The site on TFB5, a subunit of general transcription and DNA repair factor IIH from Microstromatales incertae sedis, poses a mixed chemical problem. Hydrophobic side chains lie among acidic ones on its strands, beside an N-terminal loop that carries positive charges. A binder must cover the greasy surfaces while compensating the polar groups it takes out of water.

The target sequence: MRAIRSTLLTCDAALKQLLLSLEESRPNNARFVIEDLDETHLLVDSSMVDEIRSLLQEELDKNSWSLQEGA

The starting binder, a 115-residue nanobody: QVQLVESGGGLVQAGGSLRLSCAASGFTVSDVTMAWYRQAPGKEREWVAAIVSDDDSTKYADSVKGRFTISRDNAKNTVYLQMNSLKPEDTAVYYCYVLADEKYWGQGTQVTVSA

In silico complex, binder last:
């Protein structure tokens, strides 16, 4: 068993689903989700928190309507 | 080699309190994020609470927030769930769980809250 530094995110369900979608498109060595706890809670790799913020900001800036594939 | 042993469950009247214990062996509880889950009959397991390894921060599912408290005693290598203001809908088997690269569950402890 290997310990992983983790951060627990509280976010609304739409934001959580966006984060899960963004993670699916990444290579395995760039994935950041440790555990999907419930509809509004996600456990992520602490070392990736700043990158997660950047990814999310970039996606929201491109398209404020996240239901449109996030392009 | 990793073992999680839950204890402290039982029958309690609504409004009452219980404290669950999860004694861990084979690893150090302060090195990993620890969580409690529960499963009511006919339902899926649901997350209840976590204590995060990096900063000892605690987080709770909305249904238990303000009533339940997760904590740990590093000297005893044990994680606790203090459950106050119990409701009949808290009736479930409660499981201790390790949130790391490997996933381990305890055997569970039954909590029954009567009206």
């Amino acid at each position: 068993m290997r310990a992983i530094r983790s951060t627990l995110l509280t976010c609304d369900a739409a934001l959580k689903q966006l984060l899960l979608s963004l993670e699916e498109s990444r290579p395995n060595n760039a994935r950041f989700v440790i555990e999907d706890l419930d509809e509004t809670h996600l456990l992520v790799d602490s070392s990736m928190v700043d990158e997660i913020r950047s990814l999310l900001q970039e996606e929201l800036d491109k398209n404020s309507w996240s239901l449109q594939e996030g392009a | 080699q990793v073992q999680l042993v839950e204890s402290g469950g039982g029958l309690v009247q609504a409004g009452g309190s219980l404290r669950l214990s999860c004694a861990a062996s084979g690893f150090t509880v302060s090195d990993v994020t620890m969580a409690w889950y529960r499963q009511a009959p006919g339902k899926e397991r649901e997350w209840v609470a976590a204590i995060v390894s990096d900063d000892d921060s605690t987080k709770y599912a909305d249904s238990v927030k303000g009533r339940f408290t997760i904590s740990r005693d590093n000297a005893k290598n044990t994680v606790y769930l203090q459950m106050n203001s119990l409701k009949p809908e808290d009736t479930a088997v409660y499981y201790c769980y390790v949130l790391a690269d490997e996933k381990y569950w305890g055997q569970g402890t039954q909590v029954t809250v009567s009206a």

All structures and outcomes here come from computation, and none from measurement. Numbering runs sequentially along each chain, without an antibody scheme. Each candidate is made from, and compared with, the best design so far, called the template.

## Candidate 1

Does T33L with Y104G confer improved recognition of the target?

Prediction: No, recognition worsens. In the template, CDR1 Thr33 hydrogen-bonds to target Ser6 and rests against target Leu43, while CDR3 Tyr104 covers target Met1. Leucine lacks the hydroxyl, glycine lacks the ring, and the candidate cannot be placed reliably on the target. Either loss could be responsible, and neither mutation is kept.

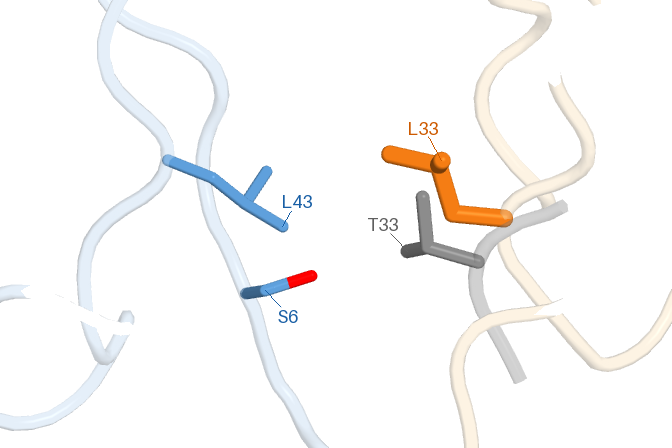
T33L beside target Ser6 and Leu43, with the old side chain gray, the new one orange and target residues blue. The close-ups each come from a single predicted structure, whose polar contacts are dashed; the text follows the consensus of the predictions, so the two can differ.

## Candidate 2

Does Y97N with D101Y raise, lower or preserve binding?

Prediction: It roughly preserves it. In CDR3, Asn97 gives up the tyrosine's hydrogen bond to target Glu35. Tyr101 trades the aspartate's salt bridge and hydrogen bond with target Arg2 for packing against target Ile4 and Ile34, and binder Ala100 leaves target Met1. New hydrophobic contact may offset the polar losses. The template stays.

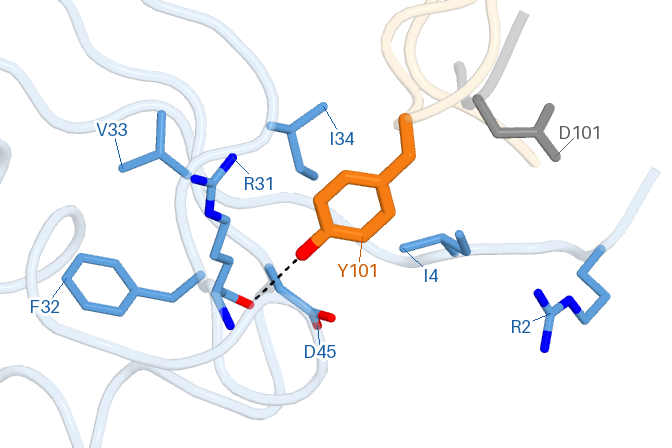
D101Y among target residues including Arg2, Ile4 and Ile34.

## Candidate 3

How is binding affected by D54G?

Prediction: It isn't, really. CDR2 Asp54 forms a salt bridge with target Arg5 and a hydrogen bond with target Ser46. Glycine keeps neither, and binder Asp101 also loses its salt bridge to target Arg2. These pairings may be worth little more than the interactions with water they replace. The mutation is not kept.

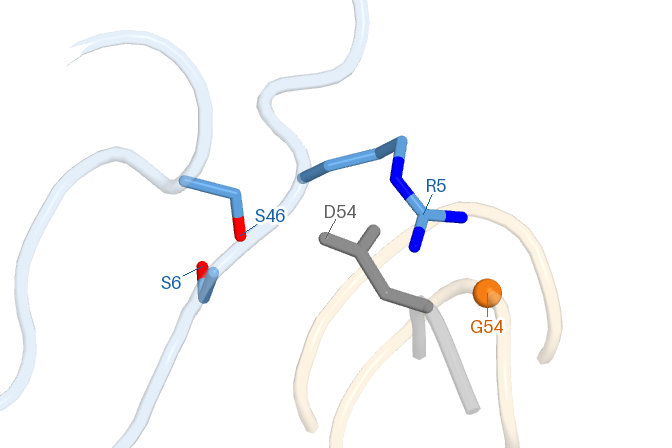
D54G near target Arg5, Ser6 and Ser46.

## Candidate 4

Does the variant with S53N and A100G gain or lose affinity?

Prediction: It gains a great deal. CDR2 Ser53 only grazes target Ile4 and Ser6, whereas the longer asparagine hydrogen-bonds to their backbone. In CDR3, Gly100 gives up the alanine's contact with target Met1 and just brushes target Ile4 and Ile34.

Elsewhere, binder Asp31 replaces Val32 against target Ala3 and pairs its backbone with target Ile4. Binder Lys103 bonds to the backbone of target Ile34, although Thr33 loses its bond to target Ser6. The new backbone bonds plausibly explain the gain, but neither mutation is tested alone. Both enter the template.

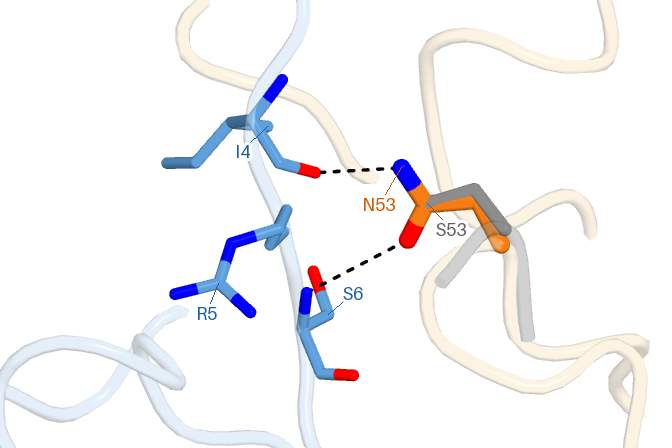
S53N alongside target Ile4, Arg5 and Ser6.

## Candidate 5

Briefly, what does L99F do to binding?

Prediction: It impairs it. CDR3 Leu99 lies against target Glu35 and Leu43, and phenylalanine also reaches Ile34 and Leu37. Binder Asp101 gains a backbone bond with target Arg2, but binder Asp31 loses its hold on target Ala3 and Ile4. The ring may improve local packing at the expense of CDR1. The template keeps leucine.

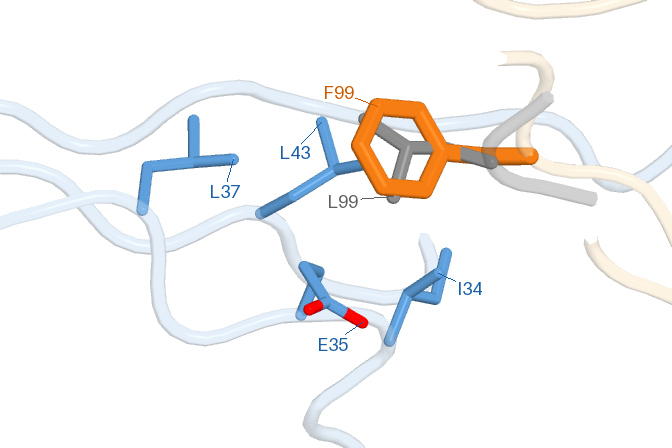
L99F facing target Ile34, Glu35, Leu37 and Leu43.

## Candidate 6

Does binding rise after G100D and Y104S?

Prediction: No, it falls sharply. Asp100 now touches target Met1, but Ser104 loses the tyrosine's contact with that residue. Binder Asp31 again releases target Ala3 and Ile4, and binder Asp54 stops packing against target Arg5. A carboxylate is probably a poor substitute for an aromatic ring beside methionine, though the two effects cannot be separated. Both mutations are dropped.

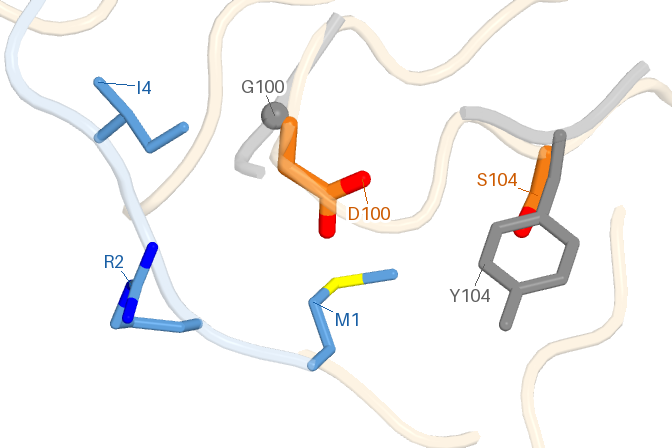
G100D and Y104S near target Met1, Arg2 and Ile4.

## Candidate 7

Does F27L with G100P confer improved recognition?

Prediction: No, recognition worsens greatly. The template's CDR1 Phe27 rests on target Met1, and Gly100 sits lightly by target Ile4 and Ile34. The candidate has no dependable bound arrangement. Proline may restrict a CDR3 shape that glycine allows, and the missing aromatic ring may also matter. The template stands.

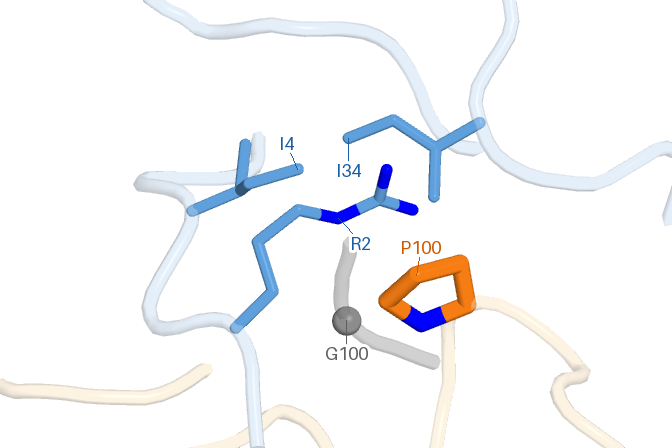
G100P near target Arg2, Ile4 and Ile34.

## Candidate 8

Does F27L alone raise, lower or preserve binding?

Prediction: It lowers it severely. Leucine hardly reaches target Met1, where phenylalanine offers a broad face to the sulfur-containing side chain. Binder Asp31 loses target Ala3 and Ile4, and binder Asp101 loses its bond to the backbone of target Arg2. The ring thus seems to help seat the target's whole N-terminal loop, and removing it is costly even without proline at 100. Phe27 stays.

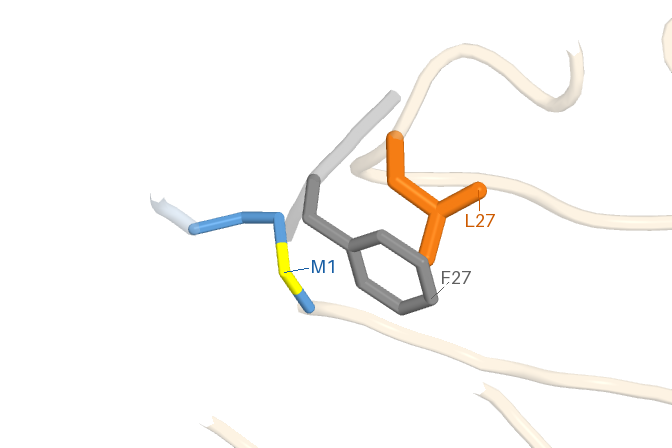
F27L next to target Met1.

## Candidate 9

How is binding affected by L99K?

Prediction: Very negatively. Leucine's packing against target Glu35 and Leu43 gives way to a complex too uncertain to interpret. Lysine could in principle pair with the glutamate, but the surrounding patch is largely hydrophobic, and burying a charge there is probably expensive. The mutation is discarded.

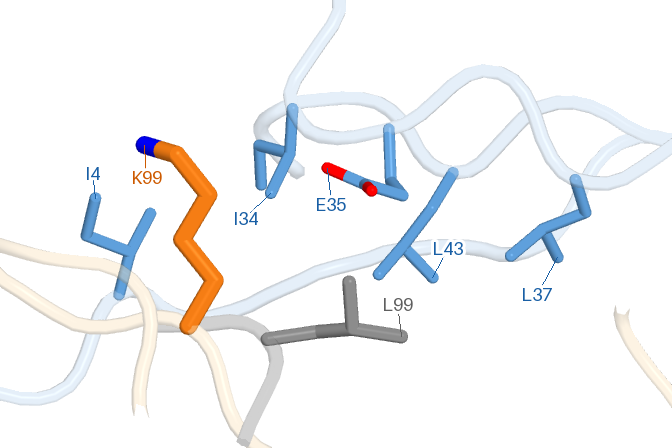
L99K amid target Ile4, Ile34, Glu35, Leu37 and Leu43.

## Candidate 10

Does the variant with N53G and D101N gain or lose affinity?

Prediction: It loses affinity. Gly53 has no side chain to bond with the backbone of target Ile4 and Ser6. Neutral Asn101 hydrogen-bonds to target Arg2 but forfeits the salt bridge. Binder Tyr97 gains a bond to target Glu35, while binder Asp31 loses target Ala3 and Ile4. Since candidates 2 and 3 tolerate losing that salt bridge, N53G is the likelier cause, though unproven. Neither is kept.

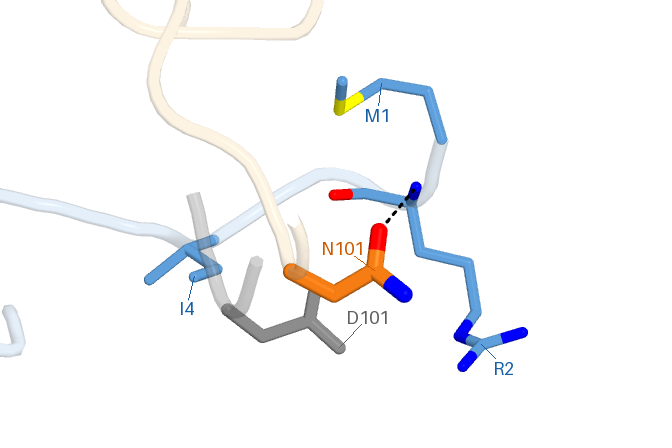
D101N beside target Met1, Arg2 and Ile4.

## Candidate 11

Briefly, what do L99D and D101T do to binding?

Prediction: They impair it badly. The template's Leu99 contacts target Glu35 and Leu43, and its Asp101 holds target Arg2, but no trustworthy placement emerges for the candidate. Aspartate at 99 would bring negative charge to a greasy patch beside a glutamate, and threonine cannot form a salt bridge. Both may contribute, and both are dropped.

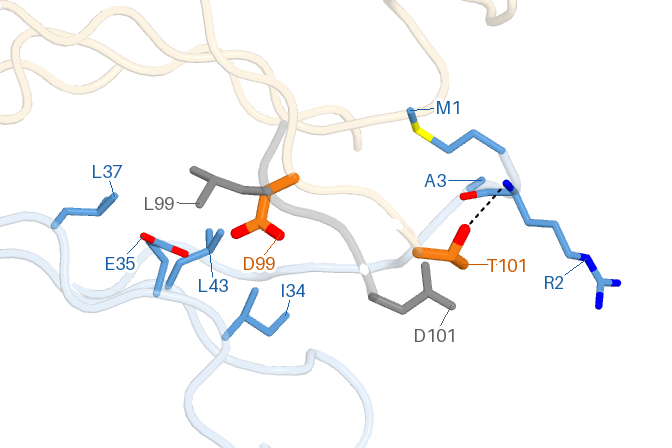
L99D and D101T with target residues including Arg2, Glu35 and Leu43.

## Candidate 12

Does binding rise after L99S?

Prediction: No, it falls. Serine loses the leucine's contact with target Leu43 and only skims Ile34 and Glu35. New hydrogen bonds to target Ser6 and Glu35 appear elsewhere, but those from binder Asp31 and Lys103 to the target backbone disappear. A small neutral residue probably underfills the patch, a milder fault than adding charge. The template is unchanged.

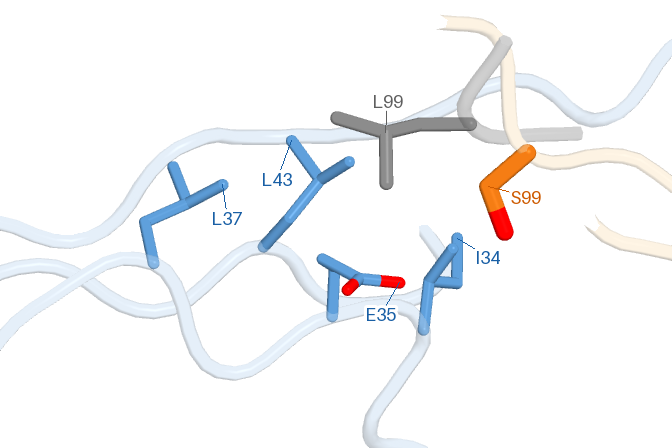
L99S opposite target Ile34, Glu35, Leu37 and Leu43.

## Candidate 13

Does T58I with L99F confer improved recognition?

Prediction: Yes, recognition improves. Phe99 adds target Ile34 to the leucine's contacts with Glu35 and Leu43. Binder Val32 and Val52 gain packing against target Ala3 and Thr7 respectively, and binder Asp101 pairs its backbone with target Arg2, while the Asp31 contacts are lost.

Because L99F alone does worse on the same template, T58I makes the difference in this pairing. Yet CDR2 position 58 has no stable contact with the target before or after, so the contacts do not explain why. Both mutations are carried forward.

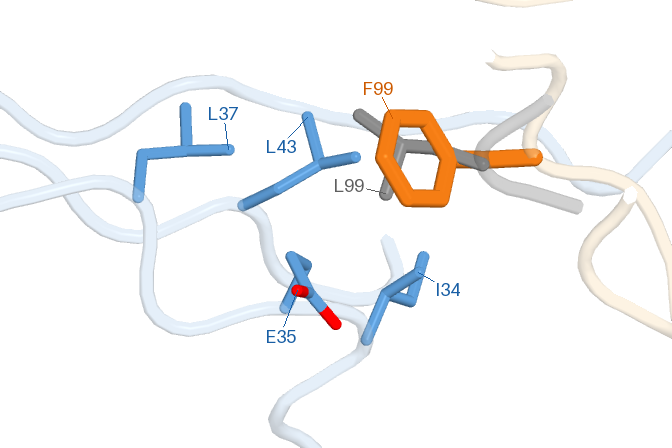
L99F, made together with T58I, beside target Ile34, Glu35, Leu37 and Leu43.

## Candidate 14

Does Y97R raise, lower or preserve binding?

Prediction: It raises it. In this template Tyr97 has no lasting target contact, whereas arginine forms a salt bridge with target Glu35. Binder Asp54 adds a backbone bond to target Ser6, and binder Asp101 and Lys103 settle against target Ile4 and Ile34 respectively. Unlike position 99, position 97 seems to let a positive charge reach the glutamate without disturbing the hydrophobic patch. Arg97 joins the template.

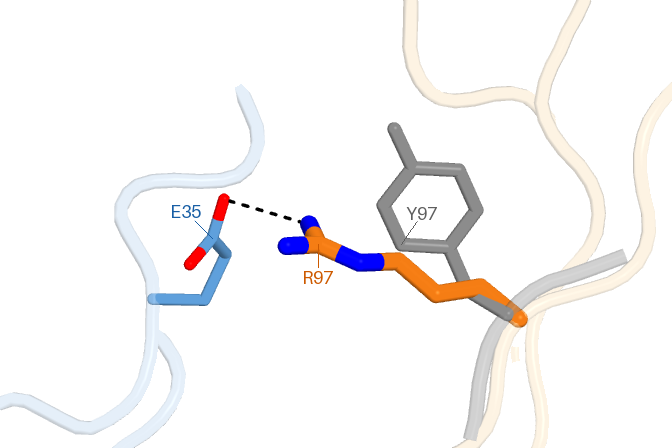
Y97R next to target Glu35.

## Candidate 15

How is binding affected by F99I?

Prediction: Negatively. Isoleucine still meets target Glu35 and Leu43 but no longer reaches Ile34. Other binder residues gain contacts with Glu35 and Leu43, yet Val32, Asn53 and Asp54 lose contacts with target Ala3, Arg5 and Ser6 respectively. In this template, the ring's reach and shape appear to matter beyond hydrophobicity alone. Phe99 is retained.

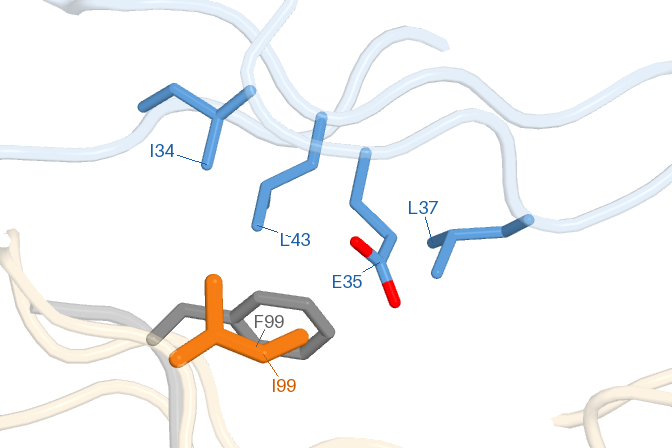
F99I facing target Ile34, Glu35, Leu37 and Leu43.

## Candidate 16

Does the variant with K59L and K103H gain or lose affinity?

Prediction: It loses a great deal. CDR2 Leu59 keeps the lysine's contact with target Leu8 and adds His41, but binder Val52 and Trp47 respectively lose those same partners. CDR3 His103 only grazes target Ile34, giving up the lysine's packing and backbone bond there and its salt bridge to target Glu35. The shorter, mostly neutral histidine is a likely cause, although K59L may share the blame. Neither is adopted.

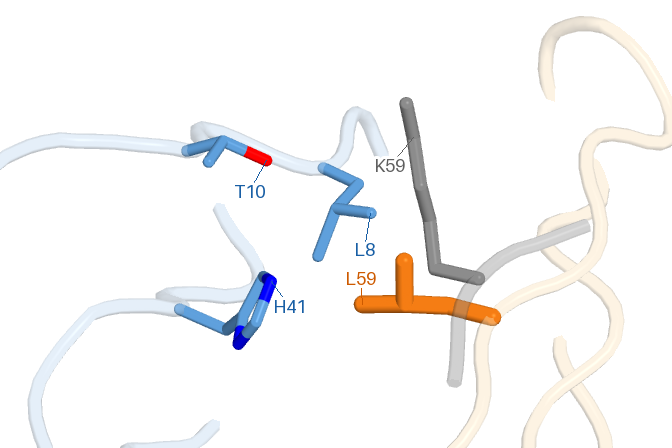
K59L near target Leu8, Thr10 and His41.

## Candidate 17

Briefly, what do N53A and G100A do to binding?

Prediction: They impair it. Ala53 loses the asparagine's bonds to the backbone of target Ile4 and Ser6 and its packing against Arg5. Neighbouring Val52 and Asp54 lose contacts with target Thr7 and Ser6. Ala100 rests on target Met1, which glycine only brushes. The pattern again points to Asn53, without excluding a role for glycine's flexibility. The template stays.

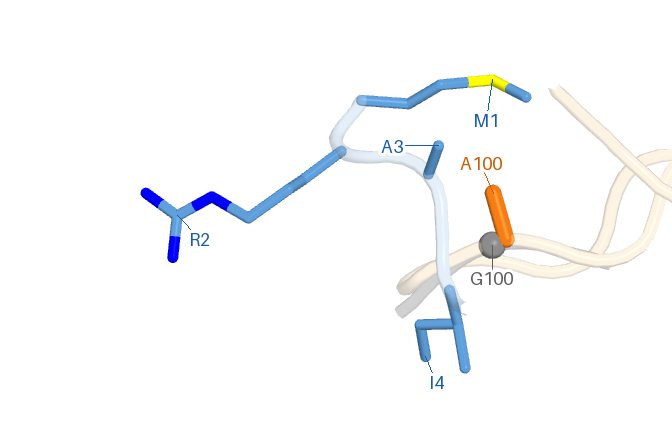
G100A beside target Met1, Arg2, Ala3 and Ile4.

## What does this target want from a binder?

The best design is candidate 14, carrying S53N, T58I, Y97R, L99F and A100G. It is predicted to bind far better than the start, with moderate confidence in the modelled interface.

Its sequence: QVQLVESGGGLVQAGGSLRLSCAASGFTVSDVTMAWYRQAPGKEREWVAAIVNDDDSIKYADSVKGRFTISRDNAKNTVYLQMNSLKPEDTAVYYCRVFGDEKYWGQGTQVTVSA

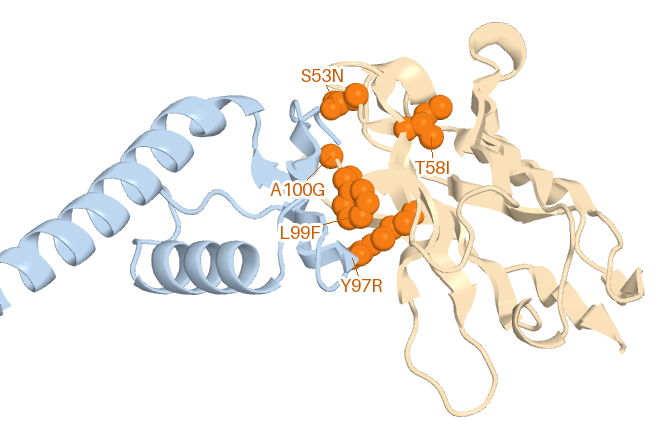
The whole final complex, with the target pale blue, the binder pale orange and side chains that differ from the start as orange spheres.

The predictions favor aromatic cover for target Met1, most clearly from binder Phe27 and probably from Tyr104. They also favor Asn53, whose amide bonds to the target backbone, together with a small, flexible Gly100.

On the target's strands, they favor a large hydrophobic residue at binder position 99, with phenylalanine beating leucine only when Ile58 accompanies it. Target Glu35 is best met by long, positive side chains at binder positions 97 and, less certainly, 103. Framework Trp47 covers target Leu37, Asp38 and His41, but is never varied.

The binder's salt bridges from Asp54 and Asp101 appear more dispensable. The predictions argue against charged or small residues at 99, leucine at 27, and combinations that strip the amide from 53 or put proline or aspartate at 100.